# A nanobody against a Thermonema thiol:disulfide interchange protein

The nanobody covered a short helical stretch and its flanking loops on the thiol:disulfide interchange protein from Thermonema. This surface offered charged side chains, an exposed isoleucine and accessible backbone.

Target sequence: MKRKLVYLVLGLCLLIGAEAYAQHSTAGIVFFEGSWQELLNEAKKTGKPFFVDFYTDWCGPCKMLEKNTFRNKEVGDFANKHYIAYRVNAEKGEGIGLADKYRVQAYPSIYFFNSEGRLVEKVIGYHAPDHFLYVMEQILKKIK

Starting nanobody: EVQLVESGGGLVQAGGSLRLSCVASGITIGGNRMAWYRQPPGNERDWVATIAGTKTFYADSVKGRFTVSRDNAKNTLYLQMNSLEPEDTATYYCWDKRHRIWGQGTLVTVSS

In silico complex, binder last:
């Protein structure tokens, strides 16, 4: 009886450990899923500023940004806490009009907005994790 | 020489309508991504509308009142402006993304 209880407890701990490990391995920026209008509504509702990564499918530096910078744990922890992150393909869907509205002419372009949807800062090109974290920190002070 | 030439601006009363034209020469506009922008007096140039292939996009302030279209046979981009308001007063410019060229503009004045 005691030996069967020990096996049950050990099995449960292994399952809990496996789930914790899987969650730990998915660090990085979590991007808002929805339309542009839904993003604006969420920012106003929560009072959070947001940033938009304007990209294209053919852009090499955009892929580097996604792979290296957006997956970084410290970048993700800060961005997820202080911002709503959003991505826009500038050649597809509503991204076409949005890119023209904001005069996006280079990729990647990361545009920062206050919670009311006013453009505050433009960040152009690839930025490594430590540099992008610094940029997000400085812009947050400027917004607040 | 590659040129975009806007026309059709003028003075109109609030509630009225105008159609702007942007005639291209030296290029074929085809399905190019093209846009209308406007510059109100003393202000920066604002986006109005975009056409890309058959898809159209509008600024919130003009949605439902303005329509962008083109006629490839005439090599001309259009902006139909209905229910005009004094806030629509601006110089209107067409833009071709592929060639990165602007027209010289056409002035629209909407009186109250």

All structures and binding effects were model predictions, and experiments might show otherwise. Numbering runs sequentially along each chain, without an antibody scheme.

Initially, the binder's Arg33 and Thr50 made polar contacts with target Asp100. In the binder's framework, Tyr37 hydrogen-bonded to that aspartate's backbone and touched target Arg103, while Trp47 lay against target Gly97, Asp100 and Lys101.

## 1. Phe57Met

Methionine replaced the binder's Phe57, a CDR2 residue resting on target Gly93, Ile96 and Gly97. The variant was predicted to bind more weakly than the starting design, which remained the running best. No reliable binding arrangement emerged, so the reason was unclear.

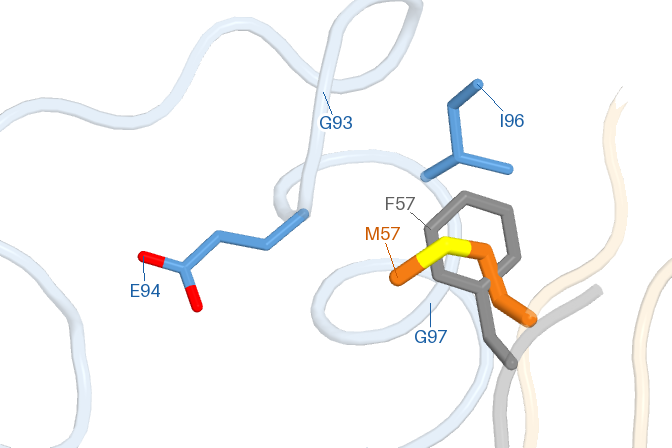
Phe57Met is shown with the old side chain in gray, the new one in orange, and target Gly93, Glu94, Ile96 and Gly97 in blue. Only one of the repeated predictions is pictured each time, with dashes for its possible hydrogen bonds; some don't hold up in repeat predictions, and the text doesn't count them.

## 2. Phe57Val

The same phenylalanine, spanning target Gly93, Ile96 and Gly97, became valine. The modelled interaction got stronger, making this the running best. Val57 touched only Ile96, and the binder's Lys97 in CDR3 gained a hydrogen bond to the backbone of target Val104. A shorter side chain may have let the nanobody settle better against the helix.

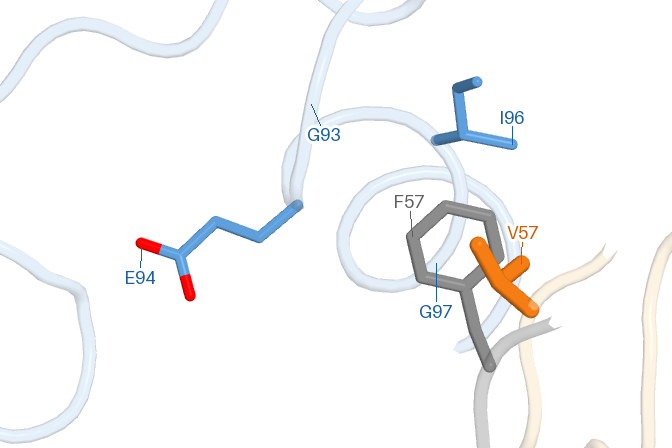
Phe57Val is shown beside target Gly93, Glu94, Ile96 and Gly97.

## 3. Ala52Leu and Lys97Arg

The binder's Ala52 in CDR2, which had no lasting contact, became leucine, and Lys97, bonded to target Val104, became arginine. The pair was expected to enhance affinity and was carried forward.

Leu52 reached target Glu91 and Ile96, while Arg97 lay against target Gln105 and hydrogen-bonded to its backbone. Either larger side chain could have improved the fit.

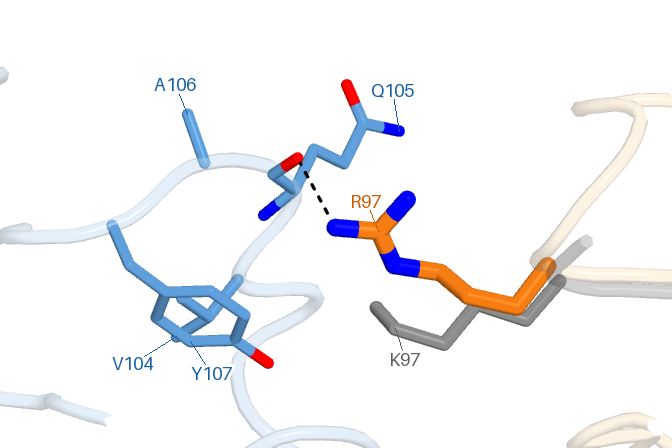
Lys97Arg is shown with target Val104, Gln105, Ala106 and Tyr107.

## 4. Asn32Asp, Val57Ala, His99Asn and Arg100Thr

Of these binder residues, Val57 had touched target Ile96, and Arg100 in CDR3 had hydrogen-bonded to the backbone of target Gln105. Asn32 in CDR1 and His99 in CDR3 had no persistent partners. Together the substitutions were predicted to stabilize the complex, giving a new running best.

Ala57 still touched Ile96, whereas the binder's Asp32, Asn99 and Thr100 made no regular contact. The contacts did not explain the gain, and no single substitution could be credited.

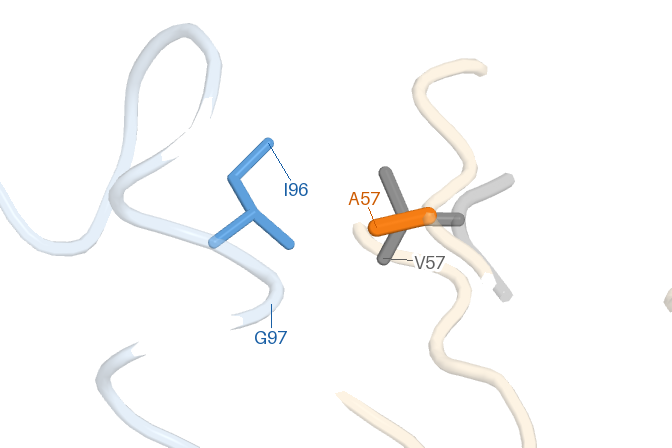
Val57Ala is shown next to target Ile96 and Gly97.

## 5. Arg33Ser, Leu52His, Ala57Asp and Trp95Thr

The binder's Arg33 in CDR1 had formed a salt bridge with target Asp100 and hydrogen bonds to the backbone of target Ala90 and Ile96. Leu52 had touched target Glu91 and Ala57 target Ile96, while Trp95 in CDR3 had no consistent partner. By the model, the variant was far less likely to bind, and it was discarded.

It could not be placed reliably on the target. Losing the arginine's bonds was a plausible cause, though the other substitutions may have contributed.

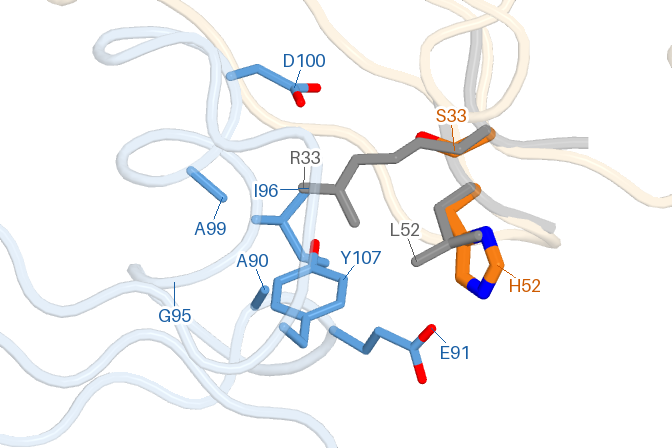
Arg33Ser and Leu52His are laid onto the earlier design's pose near target Ala90, Glu91, Ile96 and Asp100.

## 6. Arg33Pro

Proline replaced the binder arginine that linked target Ala90, Ile96 and Asp100. The modelled interaction became much weaker, and the running best stood.

Pro33 did not engage the target. The binder's Arg97 traded its bond to target Gln105 for the backbone of Ala90 and Ile96, and Tyr37 gained packing against Asp100. In CDR2, Lys55 lost its hydrogen bond to target Glu91, and Ala57 left Ile96. This rearrangement apparently could not compensate for Arg33.

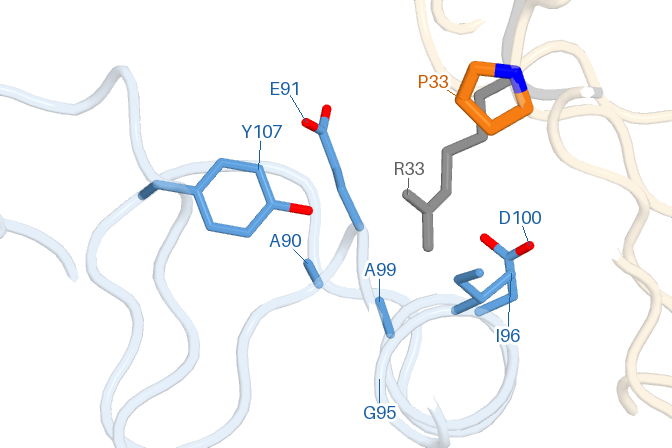
Arg33Pro is shown with target Ala90, Ile96 and Asp100.

## 7. Arg33Phe

An aromatic ring took the place of the binder's Arg33, the salt-bridge partner of target Asp100. The substitution was expected to reduce affinity sharply and was not kept. The model found no dependable arrangement, perhaps because phenylalanine offered neither a charge nor side-chain hydrogen-bond donors.

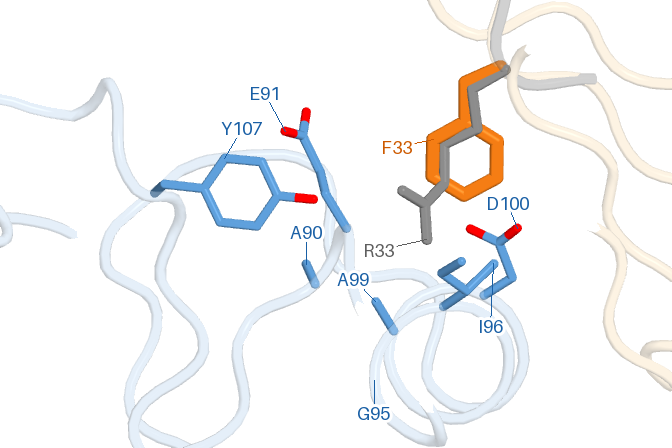
Arg33Phe is overlaid on the earlier design's pose beside target Ala90, Ile96 and Asp100.

## 8. Arg33Leu

The binder's Arg33, with its bonds to target Ala90, Ile96 and Asp100, became leucine. This variant was predicted to bind far more weakly and was set aside. Its placement was uncertain, but an aliphatic side chain seemed no substitute for the arginine's polar tip.

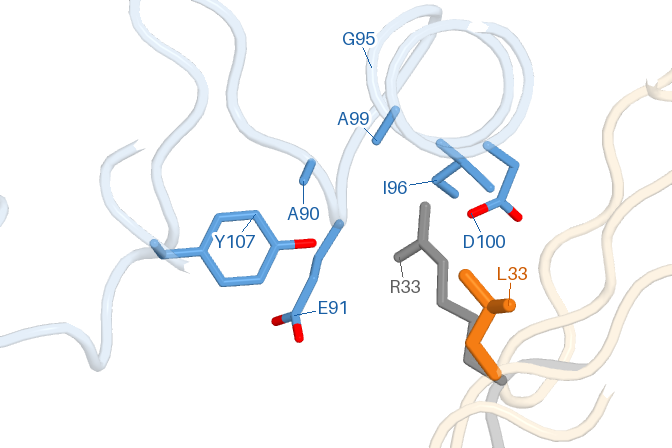
Arg33Leu is laid onto the earlier design's pose near target Ala90, Ile96 and Asp100.

## 9. Leu52Phe, Thr54Gly, Lys55Glu and Ala57Tyr

These substitutions all lay in the binder's CDR2. Leu52 had touched target Glu91, Lys55 had bonded to that glutamate's backbone, and both Lys55 and Ala57 had rested on target Ile96. Thr54 had no stable contact. The set was predicted to destabilize the complex greatly and was dropped.

Phe52 touched target Glu91 and Ile96, and Tyr57 target Gly93 and Ile96. Gly54 and Glu55 lacked partners, and the binder's Thr50 lost its packing against Ile96. Crowding by the rings, or an acidic residue near Glu91, may have been responsible.

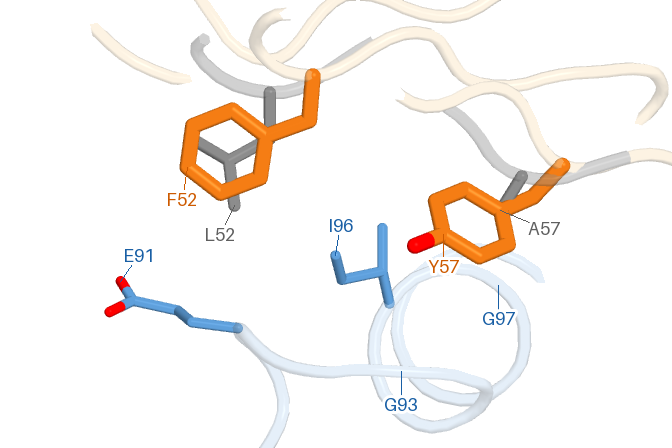
Ala57Tyr and Leu52Phe are shown with target Glu91, Gly93, Ile96 and Gly97.

## 10. Arg33His

Histidine replaced the binder's Arg33, which had held both target Asp100 and the nearby backbone. The model rated binding much less likely, so arginine stayed.

His33 touched Asp100 and hydrogen-bonded to it, but the salt bridge and backbone bonds were gone, as was the contact between binder Ala57 and target Ile96. Histidine, shorter and mostly neutral, probably could not span the site.

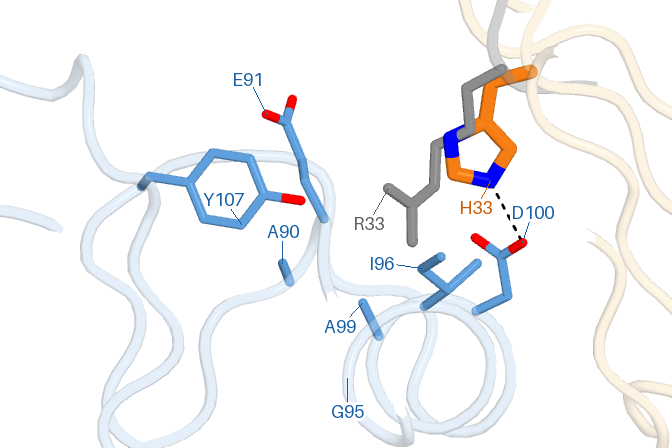
Arg33His is shown beside target Ala90, Ile96 and Asp100.

## 11. Thr50Asn

The binder's Thr50 in CDR2, which sat against target Ile96 and Asp100 and hydrogen-bonded to the latter, became asparagine. Predicted binding weakened greatly, and threonine was retained. No well-defined complex emerged. Asparagine can also form hydrogen bonds, so threonine's compact, branched shape may have mattered.

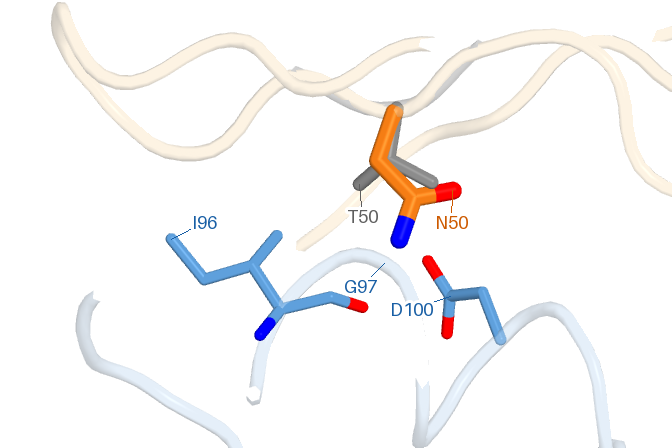
Thr50Asn is overlaid on the earlier design's pose with target Ile96, Gly97 and Asp100.

## 12. Arg97His

The binder's Arg97, which lay against target Gln105 and bonded to the backbone of Val104 and Gln105, became histidine. Expected affinity was essentially unchanged, and the running best kept its arginine. His97 preserved the packing without the hydrogen bonds, suggesting that those bonds added little.

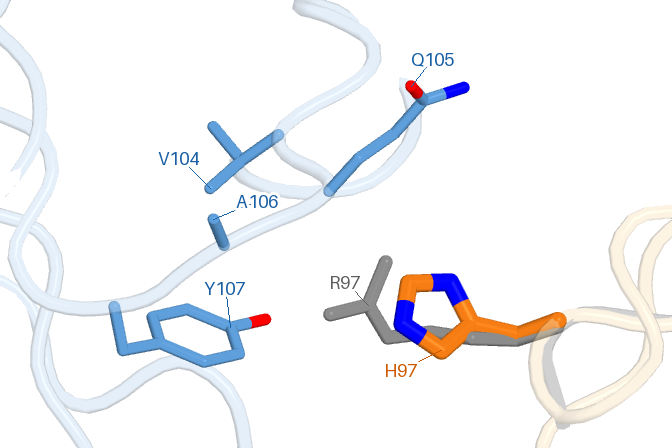
Arg97His is shown with target Val104, Gln105, Ala106 and Tyr107.

## 13. Thr50Leu, Leu52Ser, Ala57Ser and Arg97Lys

In the binder, Thr50 had contacted target Ile96 and Asp100, Leu52 target Glu91, Ala57 target Ile96, and Arg97 target Val104 and Gln105. Replacing them was predicted to destabilize the complex severely, and none of the substitutions was kept.

New contacts could not be assigned with confidence. Losing Thr50 was a reasonable suspect, given variant 11, but its effect was not isolated here.

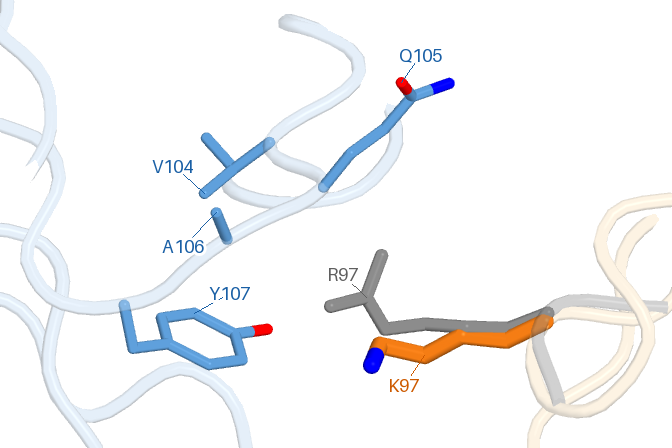
Arg97Lys is laid onto the earlier design's pose near target Val104, Gln105, Ala106 and Tyr107.

## 14. Arg33Thr and Arg97His

Two binder arginines changed: Arg33, bonded to target Ala90, Ile96 and Asp100, and Arg97, bonded to target Val104 and Gln105. The modelled interaction got far weaker, leaving the running best in place. The variant had no trustworthy bound position. Since Arg97His alone had been tolerated, Arg33Thr was the likelier cause.

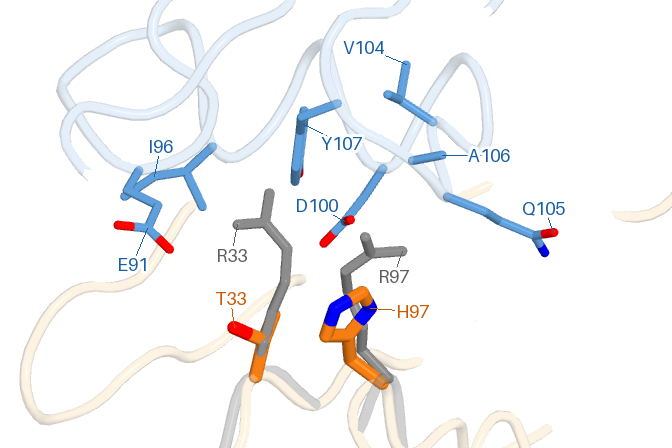
Arg97His and Arg33Thr are overlaid on the earlier design's pose with target Ile96, Asp100, Val104 and Gln105.

## 15. Ala57Phe

The binder's Ala57, resting on target Ile96, reverted to phenylalanine. The substitution was expected to reduce affinity greatly and was rejected.

Phe57 touched target Ile96 and Gly97, but binder Thr50 lost contact with Ile96, and Leu52 and Lys55 lost their links to target Glu91. The ring probably pushed its CDR2 neighbours out of position.

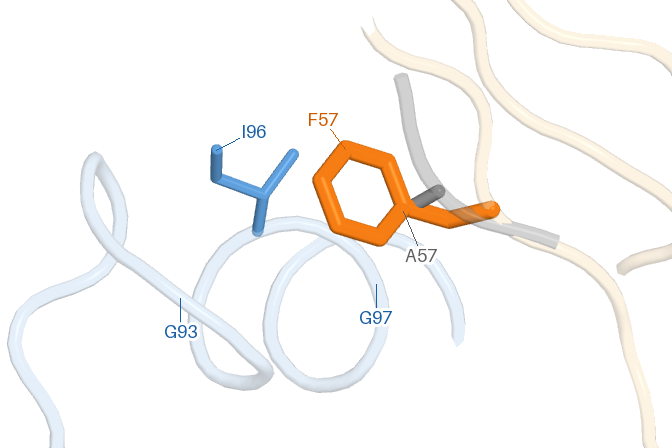
Ala57Phe is shown beside target Gly93, Ile96 and Gly97.

## The resulting design and the target's preferences

Variant 4 was the best overall, predicted to bind far more tightly than the starting nanobody. It carried Asn32Asp, Ala52Leu, Phe57Ala, Lys97Arg, His99Asn and Arg100Thr.

Final nanobody: EVQLVESGGGLVQAGGSLRLSCVASGITIGGDRMAWYRQPPGNERDWVATILGTKTAYADSVKGRFTVSRDNAKNTLYLQMNSLEPEDTATYYCWDRRNTIWGQGTLVTVSS

Its interface was modelled with confidence. The binder's framework contributed through Tyr37 and Trp47 on the target helix, and through Arg45 and Trp102 against target Arg103. Arg45 also made a backbone hydrogen bond there, although it brought like charges close together.

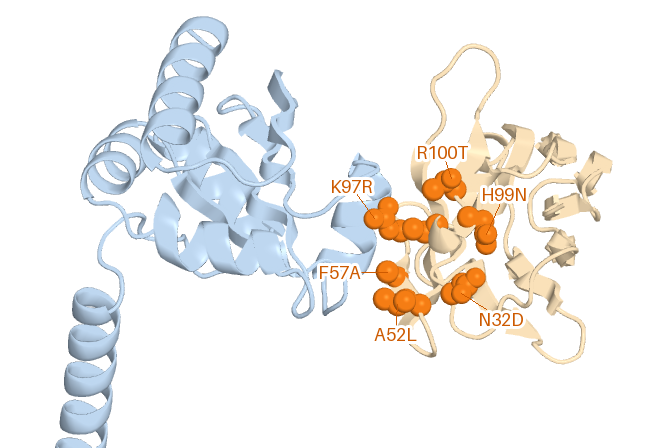
The whole final complex is shown with the target in pale blue, the binder in pale orange, and side chains that differ from the start as orange spheres.

The predictions favored a binder centred on target Ile96 and Asp100. At binder position 33 they favored arginine, whose long, charged side chain joined the aspartate to nearby backbone, and every variant lacking it fared far worse. At position 50 they favored threonine, which combined packing with a hydrogen bond. Position 57 suited a small nonpolar residue, alanine or valine, probably leaving room for Leu52 and Lys55 to reach target Glu91. Binder position 97 accepted either arginine or histidine against target Gln105. The changes to avoid, by these predictions, were replacing Arg33 or Thr50 and placing a long or aromatic side chain at position 57, even one that added contacts of its own.